# Side-chain choices in a minibinder for an NlpC/P60 domain

How can a binder cover a nonpolar surface while satisfying the polar groups around it? The site on this target, an NlpC/P60 domain-containing protein from Microbacteriaceae, combines hydrophobic strand residues with charged side chains and exposed loop backbone. The binder is an 89-residue minibinder. All structures and outcomes here are model-based predictions, untested by experiment.

Target sequence: MAGAGKLVPYGERQRGDLIFWGSAGDYYHVAIYLGNGQIIEAPNPNAPVRIHSIWGAPTGMVGRPSA

Starting binder: SKIVAQLIKQIIAYAITMSPEEAKELFRRYFGDDEEMEKEFMSYIEKMRKKYEEKGLDPNDFNGEWIDLSGFSDKTKKKMEKYLKKWVQ

Predicted starting complex, target first:
């Protein structure tokens, strides 16, 4: 059932998936995966949105929206 | 929440870099089948894309400008937040 989307293993991430930092139920950061190790994100609330490489230690699951 | 607001800005930034057809697919993927909301979203994306083109700016480089959510109706902002908050709970 395609409802609100699903969680997918990080290694299977695809363009448009949501990359999370933190833990399930307590994420502190999120970005959109663009492919090729790149993401689009605002590094903090006062910084411009920009494209750059994945950093730190994202969670082992990504979000795949399919509303 | 701050994370949901940031995600909305990131989705808008991503959509600006796409063709209109791709941006509609992105919208439906994140927010579902809501024609009024989609029309408002696409109108905003087109307005922002034209602004960047008129200034000669690279749509993939947002360093000099913050994406402004005040361009959306309160109804649309609330719906975007509702759809996205389930991901960050």
């Amino acid at each position: 059932m395609a409802g609100a989307g699903k969680l997918v293993p990080y290694g299977e991430r695809q363009r448009g998936d949501l990359i999370f930092w933190g833990s399930a139920g307590d994420y502190y950061h999120v970005a959109i995966y663009l492919g090729n190790g790149q993401i689009i994100e605002a590094p903090n609330p006062n910084a411009p949105v920009r494209i750059h490489s994945i950093w730190g230690a994202p969670t082992g699951m990504v979000g795949r929206p399919s509303a | 929440s701050k994370i949901v607001a940031q995600l909305i800005k990131q989705i808008i930034a991503y959509a600006i870099t796409m063709s209109p057809e791709e941006a509609k697919e992105l919208f439906r993927r994140y927010f579902g089948d809501d024609e009024e909301m989609e029309k408002e979203f696409m109108s905003y994306i087109e307005k922002m894309r034209k602004k960047y083109e008129e200034k000669g700016l690279d749509p993939n480089d947002f360093n000099g400008e913050w994406i402004d959510l005040s361009g959306f109706s309160d109804k649309t902002k609330k719906k975007m937040e509702k759809y996205l908050k389930k991901w960050v709970q």

Each candidate is built from and compared with the template, meaning the best design so far. Substitutions are always in the binder.

## Candidate 1: Arg29Tyr

Does Arg29Tyr make the binder–target association less stable?

Result: No, predicted stability is about the same.

In helix 2, binder Arg29 forms a salt bridge with target Asp17 and hydrogen bonds to the backbone of target Arg15 and Pro65. Tyrosine gives these up but still lies against target Gly16 and Pro65. It also removes a positive charge near target Arg64, which may offset the loss. The starting design remains the template.

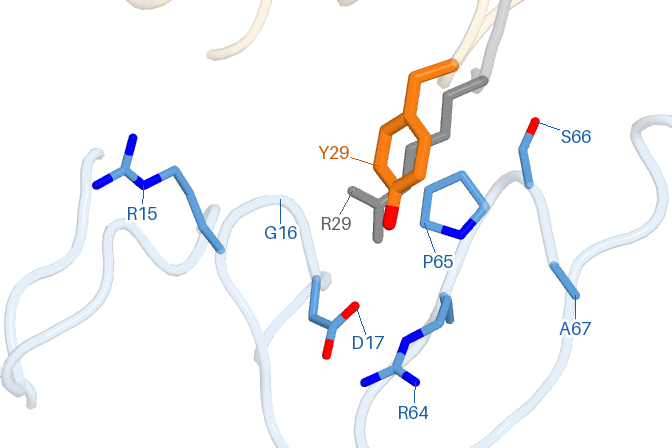
Arg29Tyr, with the old side chain gray, the new one orange, and target residues including Asp17, Arg64 and Pro65 blue. Dashes in these pictures mark polar contacts in a single prediction; some don't hold up in repeat predictions, and the text doesn't count them.

## Candidate 2: Arg29Lys and Trp66Pro

What is the expected affinity change for the Arg29Lys, Trp66Pro variant?

Result: None to speak of is predicted.

Lysine keeps contact with target Pro65 but lacks the salt bridge. In a binder loop, proline abandons tryptophan's contacts with target Pro45 through Pro48, while binder Phe62 gains target Arg50 and Ile51. Neither original side chain seems essential, and the template stands.

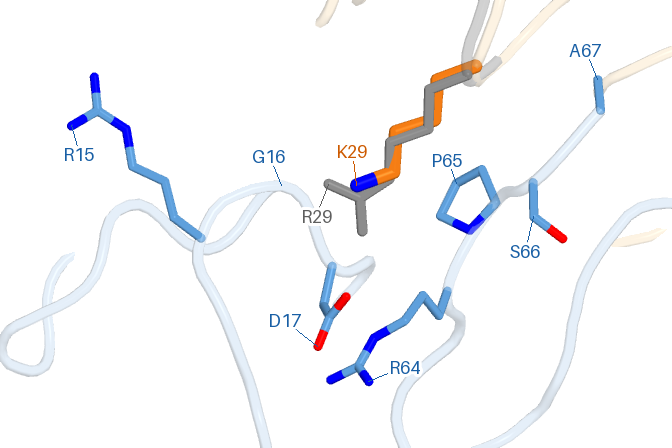
Arg29Lys beside target Asp17, Pro65 and Ala67.

## Candidate 3: Tyr14Ile, Phe62Trp and Trp87Tyr

Suppose Tyr14Ile, Phe62Trp and Trp87Tyr were present. Would this become a poorer binder?

Result: Yes, a poorer one is predicted.

In helix 1, isoleucine retains target Ile32 and Leu34 but loses Ile40 and the hydrogen bond to Arg15. Binder Trp62 adds target Ile40 to the loop's contact with Val49. In helix 4, Tyr87 keeps target Leu18 and Pro65 but leaves Phe20 and others. No single substitution can be blamed, and none is kept.

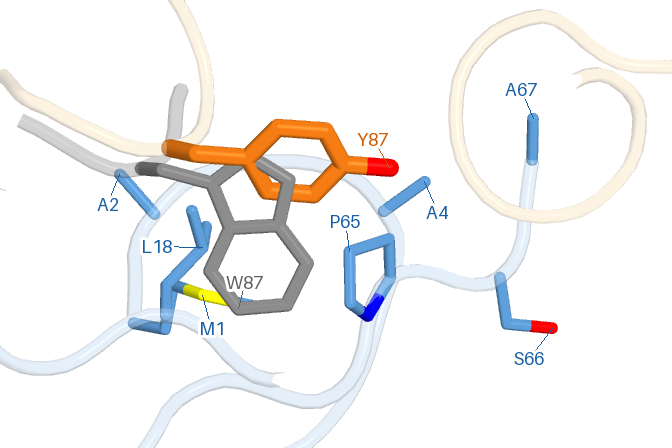
Trp87Tyr near target Met1, Ala4, Leu18 and Pro65.

## Candidate 4: Tyr14Asn

Would Tyr14Asn disrupt binding to the target?

Result: Yes, modelled binding is severely disrupted.

Tyrosine hydrogen-bonds to target Arg15 and covers the hydrophobic patch of Ile32, Leu34 and Ile40. Short, polar asparagine scarcely reaches any of them. Leaving that patch uncovered is the likely cost, and the template keeps Tyr14.

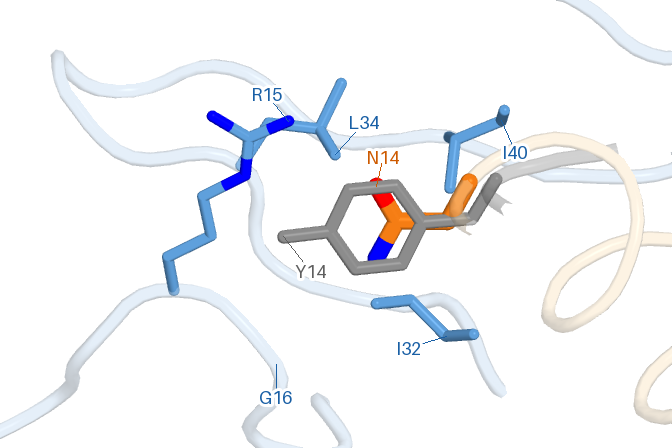
Tyr14Asn with target Arg15, Ile32, Leu34 and Ile40.

## Candidate 5: Gln6Lys

Does Gln6Lys make the association less stable?

Result: No, computed stability hardly changes.

Gln6, in binder helix 1, only grazes target Ala42, Asn44 and Pro45. Lysine rests against the latter two and hydrogen-bonds to target His29. The added contacts bring no evident benefit, so lysine is not adopted.

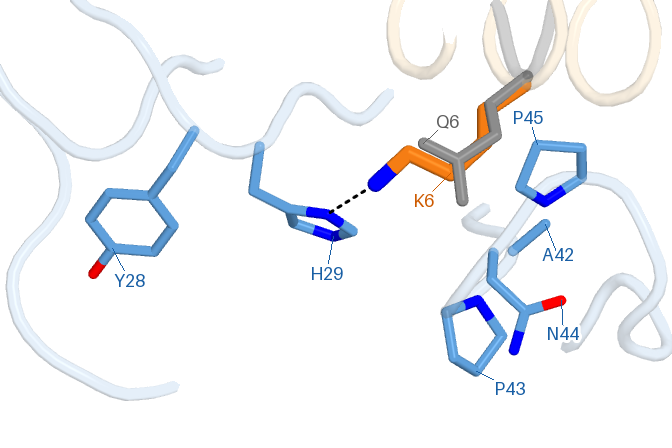
Gln6Lys near target His29, Asn44 and Pro45.

## Candidate 6: Trp87Leu

What is the expected affinity change for Trp87Leu?

Result: Essentially none is expected.

Tryptophan spreads over a broad target surface that includes Lys6, Leu18, Phe20, Arg64 and Pro65. Leucine holds target Leu18 and Pro65 and adds Ala4, while binder Val88 picks up target Phe20. A smaller hydrophobic residue apparently suffices, though the template is unchanged.

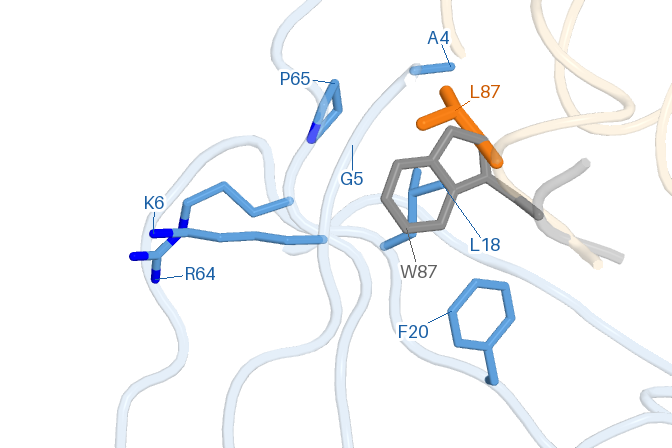
Trp87Leu among target Ala4, Leu18, Phe20 and Pro65.

## Candidate 7: Gln10Lys

Suppose Gln10Lys were present. Would the binder be poorer?

Result: Yes, it is predicted to bind less well.

From helix 1, glutamine hydrogen-bonds to the backbone of target Val30 and Ala42. Lysine keeps the Val30 bond and lies against target Ile32, Ile40, Glu41 and Ala42. Placing a long, charged side chain in this partly nonpolar spot may be costly. The substitution is dropped.

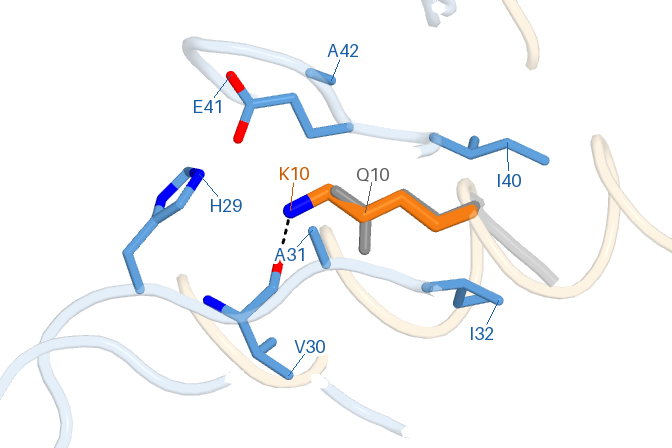
Gln10Lys with target Val30, Ile32, Ile40 and Ala42.

## Candidate 8: Tyr14Leu, Trp66Tyr and Trp87Tyr

Would Tyr14Leu, Trp66Tyr and Trp87Tyr together disrupt binding?

Result: No, binding looks undisturbed in the model.

Leucine loses the hydrogen bond to target Arg15 but still covers Ile32 and Leu34. Binder Tyr66 retains target Asn46 through Pro48, and binder Tyr87 retains target Leu18 and Pro65 while bonding to the Ser66 backbone. The contrast with Tyr14Asn suggests that nonpolar bulk matters more at position 14 than hydrogen bonding. The template stays.

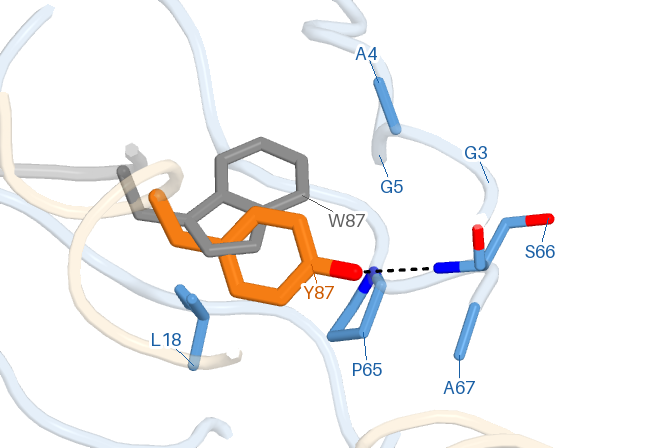
Trp87Tyr beside target Ala4, Leu18, Pro65 and Ser66.

## Candidate 9: Ile3Leu

Does Ile3Leu make the association less stable?

Result: No, the predicted association becomes more stable.

Near the start of helix 1, isoleucine touches target Tyr28 and Val30. Leucine keeps these and extends to target Tyr27 and His29, while binder Val88 gains target Val30. Moving the side-chain branch farther from the backbone probably fits this aromatic surface better. This candidate becomes the template.

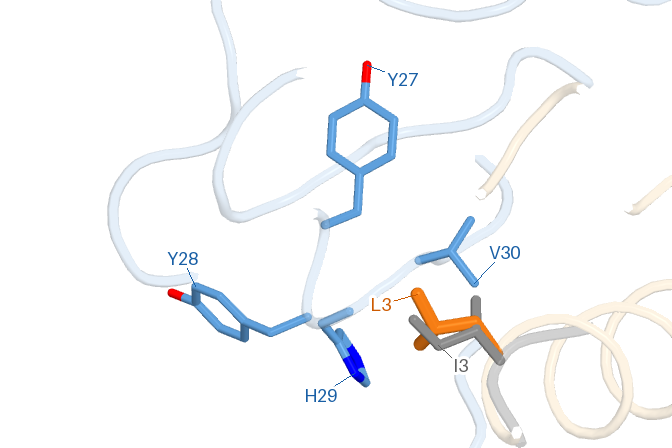
Ile3Leu with target Tyr27, Tyr28, His29 and Val30.

## Candidate 10: Trp66Tyr

What is the expected affinity change for Trp66Tyr alone?

Result: No appreciable change is computed.

Either ring lies along target Asn46, Ala47 and Pro48, so tryptophan's extra size seems to add little. The template retains Trp66.

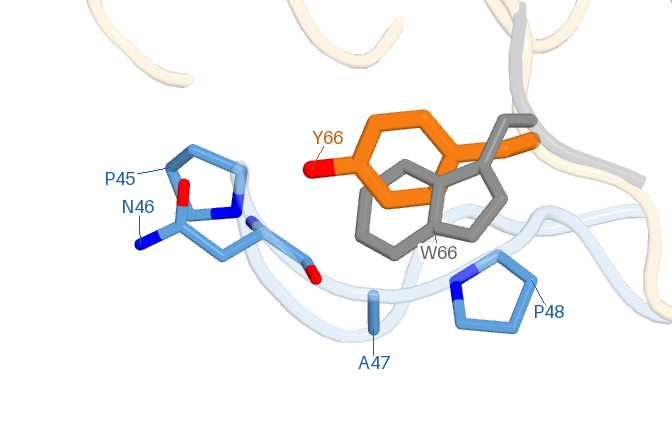
Trp66Tyr alongside target Pro45 through Pro48.

## Candidate 11: Ala5Val, Trp66Tyr and Lys86Arg

Suppose Ala5Val, Trp66Tyr and Lys86Arg were present. Would this become a poorer binder?

Result: No, the prediction is a better one.

In helix 1, valine brushes target Pro45, where alanine has no lasting contact. Binder Tyr66 keeps target Ala47 and Pro48 but loses Asn46. In helix 4, arginine turns lysine's glancing approach to target Gly3 into packing and a hydrogen bond to its backbone. Trp66Tyr alone is neutral, so the gain plausibly involves the other substitutions or the combination. All three enter the template.

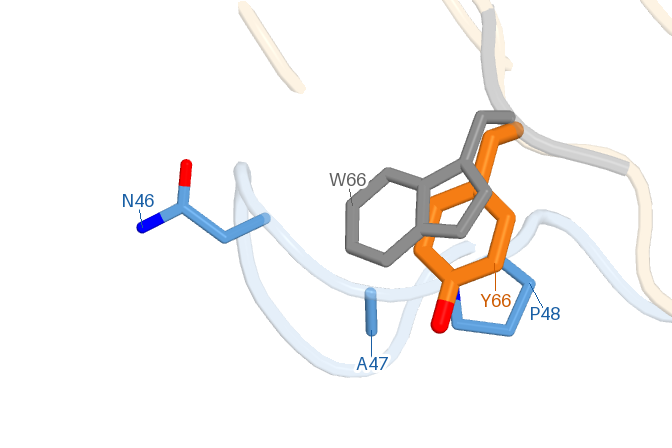
Trp66Tyr near target Asn46, Ala47 and Pro48.

## Candidate 12: Gln10Ala and Thr17Arg

Would Gln10Ala with Thr17Arg disrupt binding?

Result: No, the pair enhances predicted binding.

Alanine surrenders glutamine's hydrogen bonds but still touches target Ile32. Farther along helix 1, arginine reaches target Ile51, whereas threonine has no persistent partner. Binder Gln6 also gains a hydrogen bond to the target Pro43 backbone, and binder Asn63 settles against target Ile51. These gains may outweigh the losses, but neither substitution is tested alone. Both join the template.

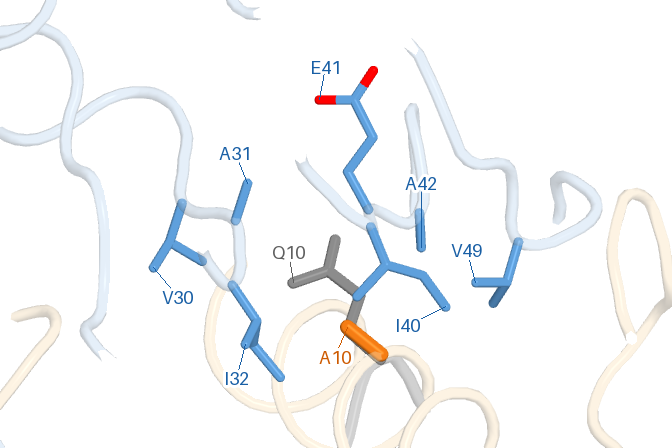
Gln10Ala among target Val30, Ile32, Glu41 and Ala42.

## Candidate 13: Ala10Val

Does Ala10Val make the association less stable?

Result: No, modelled stability is much the same.

Valine extends beyond target Ile32 to Ile40, Glu41 and Ala42. However, binder Gln6 loses its bond to target Pro43, and binder Leu7 leaves target Ile32. The changes may cancel, and alanine stays.

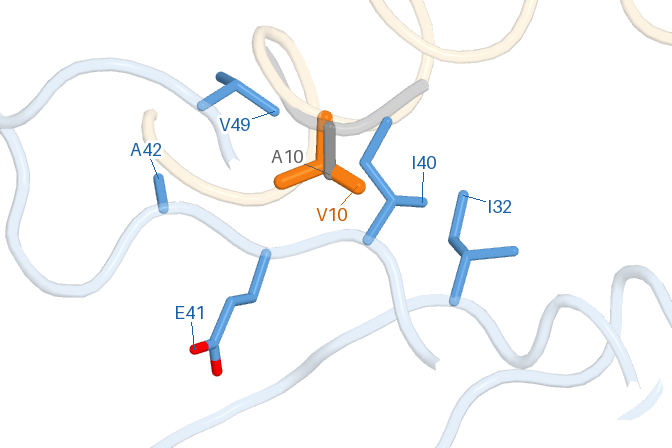
Ala10Val with target Ile32, Ile40, Glu41 and Ala42.

## Candidate 14: Gln6Asn, Tyr14Arg and Phe62Arg

What is the expected affinity change with Gln6Asn, Tyr14Arg and Phe62Arg?

Result: A decrease is predicted.

The shorter asparagine loses target Pro43 and Pro45. Binder Arg14 still touches target Ile32 and Leu34, but puts a like charge beside target Arg15 in place of a hydrogen bond. Binder Arg62 bonds to target Gln38, while its neighbour Asn63 lets go of target Ile51. Repulsion and lost hydrogen bonds are plausible causes that cannot be separated here. None of the substitutions is retained.

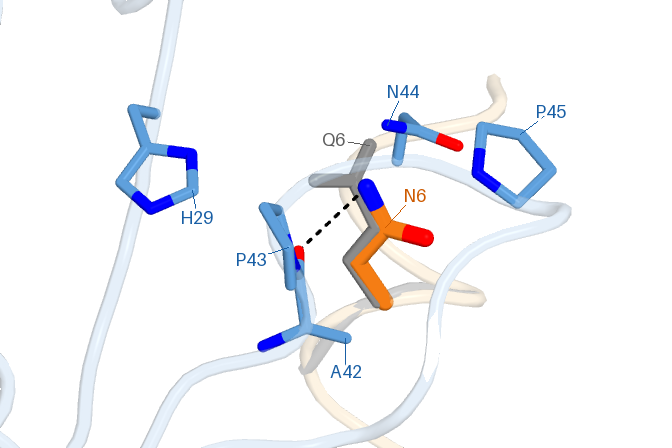
Gln6Asn beside target Ala42 through Pro45.

## Candidate 15: Arg28Leu, Gly32Asp and Phe62Trp

Suppose Arg28Leu, Gly32Asp and Phe62Trp were present. Would the binder be poorer?

Result: Yes, weaker binding is expected.

Binder Arg28 in helix 2 and Gly32 in a loop only skim target Ala67, and their replacements make no lasting contact. Binder Arg29 loses its backbone bond to that alanine and its packing against target Pro65. Tryptophan meets target Ile40 and Val49, whereas phenylalanine merely grazes Ile51. Both candidates containing Phe62Trp fare worse, but other substitutions accompany it each time. The template holds.

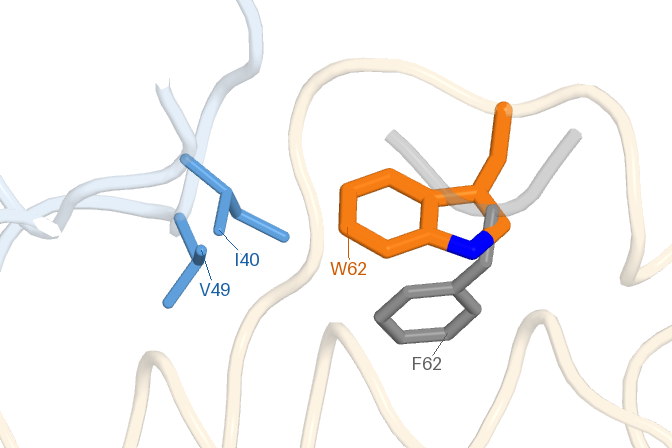
Phe62Trp with target Ile40 and Val49.

## Candidate 16: Glu65Val

Would Glu65Val disrupt binding?

Result: No, computed binding looks undisturbed.

Either loop residue hydrogen-bonds through its backbone to the backbone of target Val49, which probably explains why the swap matters little. Glutamate stays.

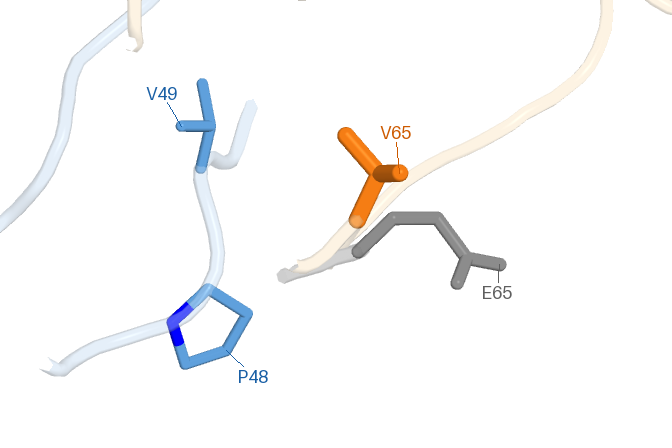
Glu65Val beside target Pro48 and Val49.

## The resulting design

Candidate 12 is the best overall and is predicted to bind far better than the start. It carries Ile3Leu, Ala5Val, Gln10Ala, Thr17Arg, Trp66Tyr and Lys86Arg.

Final binder: SKLVVQLIKAIIAYAIRMSPEEAKELFRRYFGDDEEMEKEFMSYIEKMRKKYEEKGLDPNDFNGEYIDLSGFSDKTKKKMEKYLKRWVQ

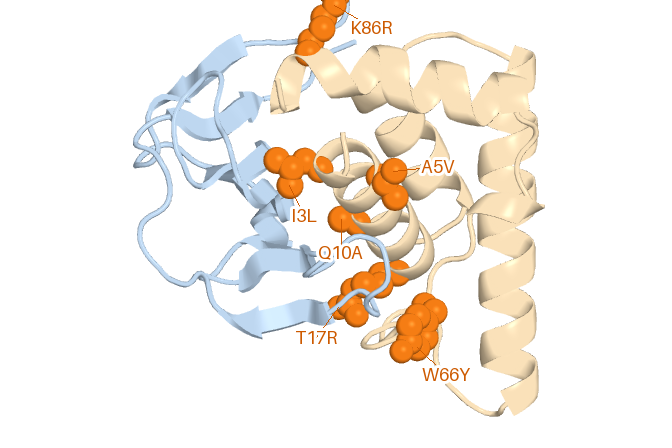
The final complex, with the target pale blue, the binder pale orange, and side chains that differ from the start as orange spheres.

## What this target wants from a binder

The predictions favor nonpolar side chains on helix 1 facing the target's strands. Binder position 3 prefers leucine to isoleucine against target Tyr27 through His29, and binder Leu7 and Ile11 cover target Ile32. Position 14 appears to need hydrophobic bulk over target Ile32 and Leu34, as tyrosine provides. Position 10 accepts small alanine or valine, with Arg17 alongside in the binder. Binder Val5, Tyr66 and Arg86 are favored as a group.

Around this core, binder Gln6, Arg29, Tyr30 and loop residues 63 to 65 hydrogen-bond to target backbone. Binder positions 29, 66 and 87 tolerate the replacements tried despite their extensive contacts, with those at 87 always keeping hold of target Leu18 and Pro65.

The predictions argue against lysine at binder position 10 and, most strongly, asparagine at 14. Arginine at 14 and tryptophan at 62 also deserve caution, although the evidence against them comes only from combined substitutions.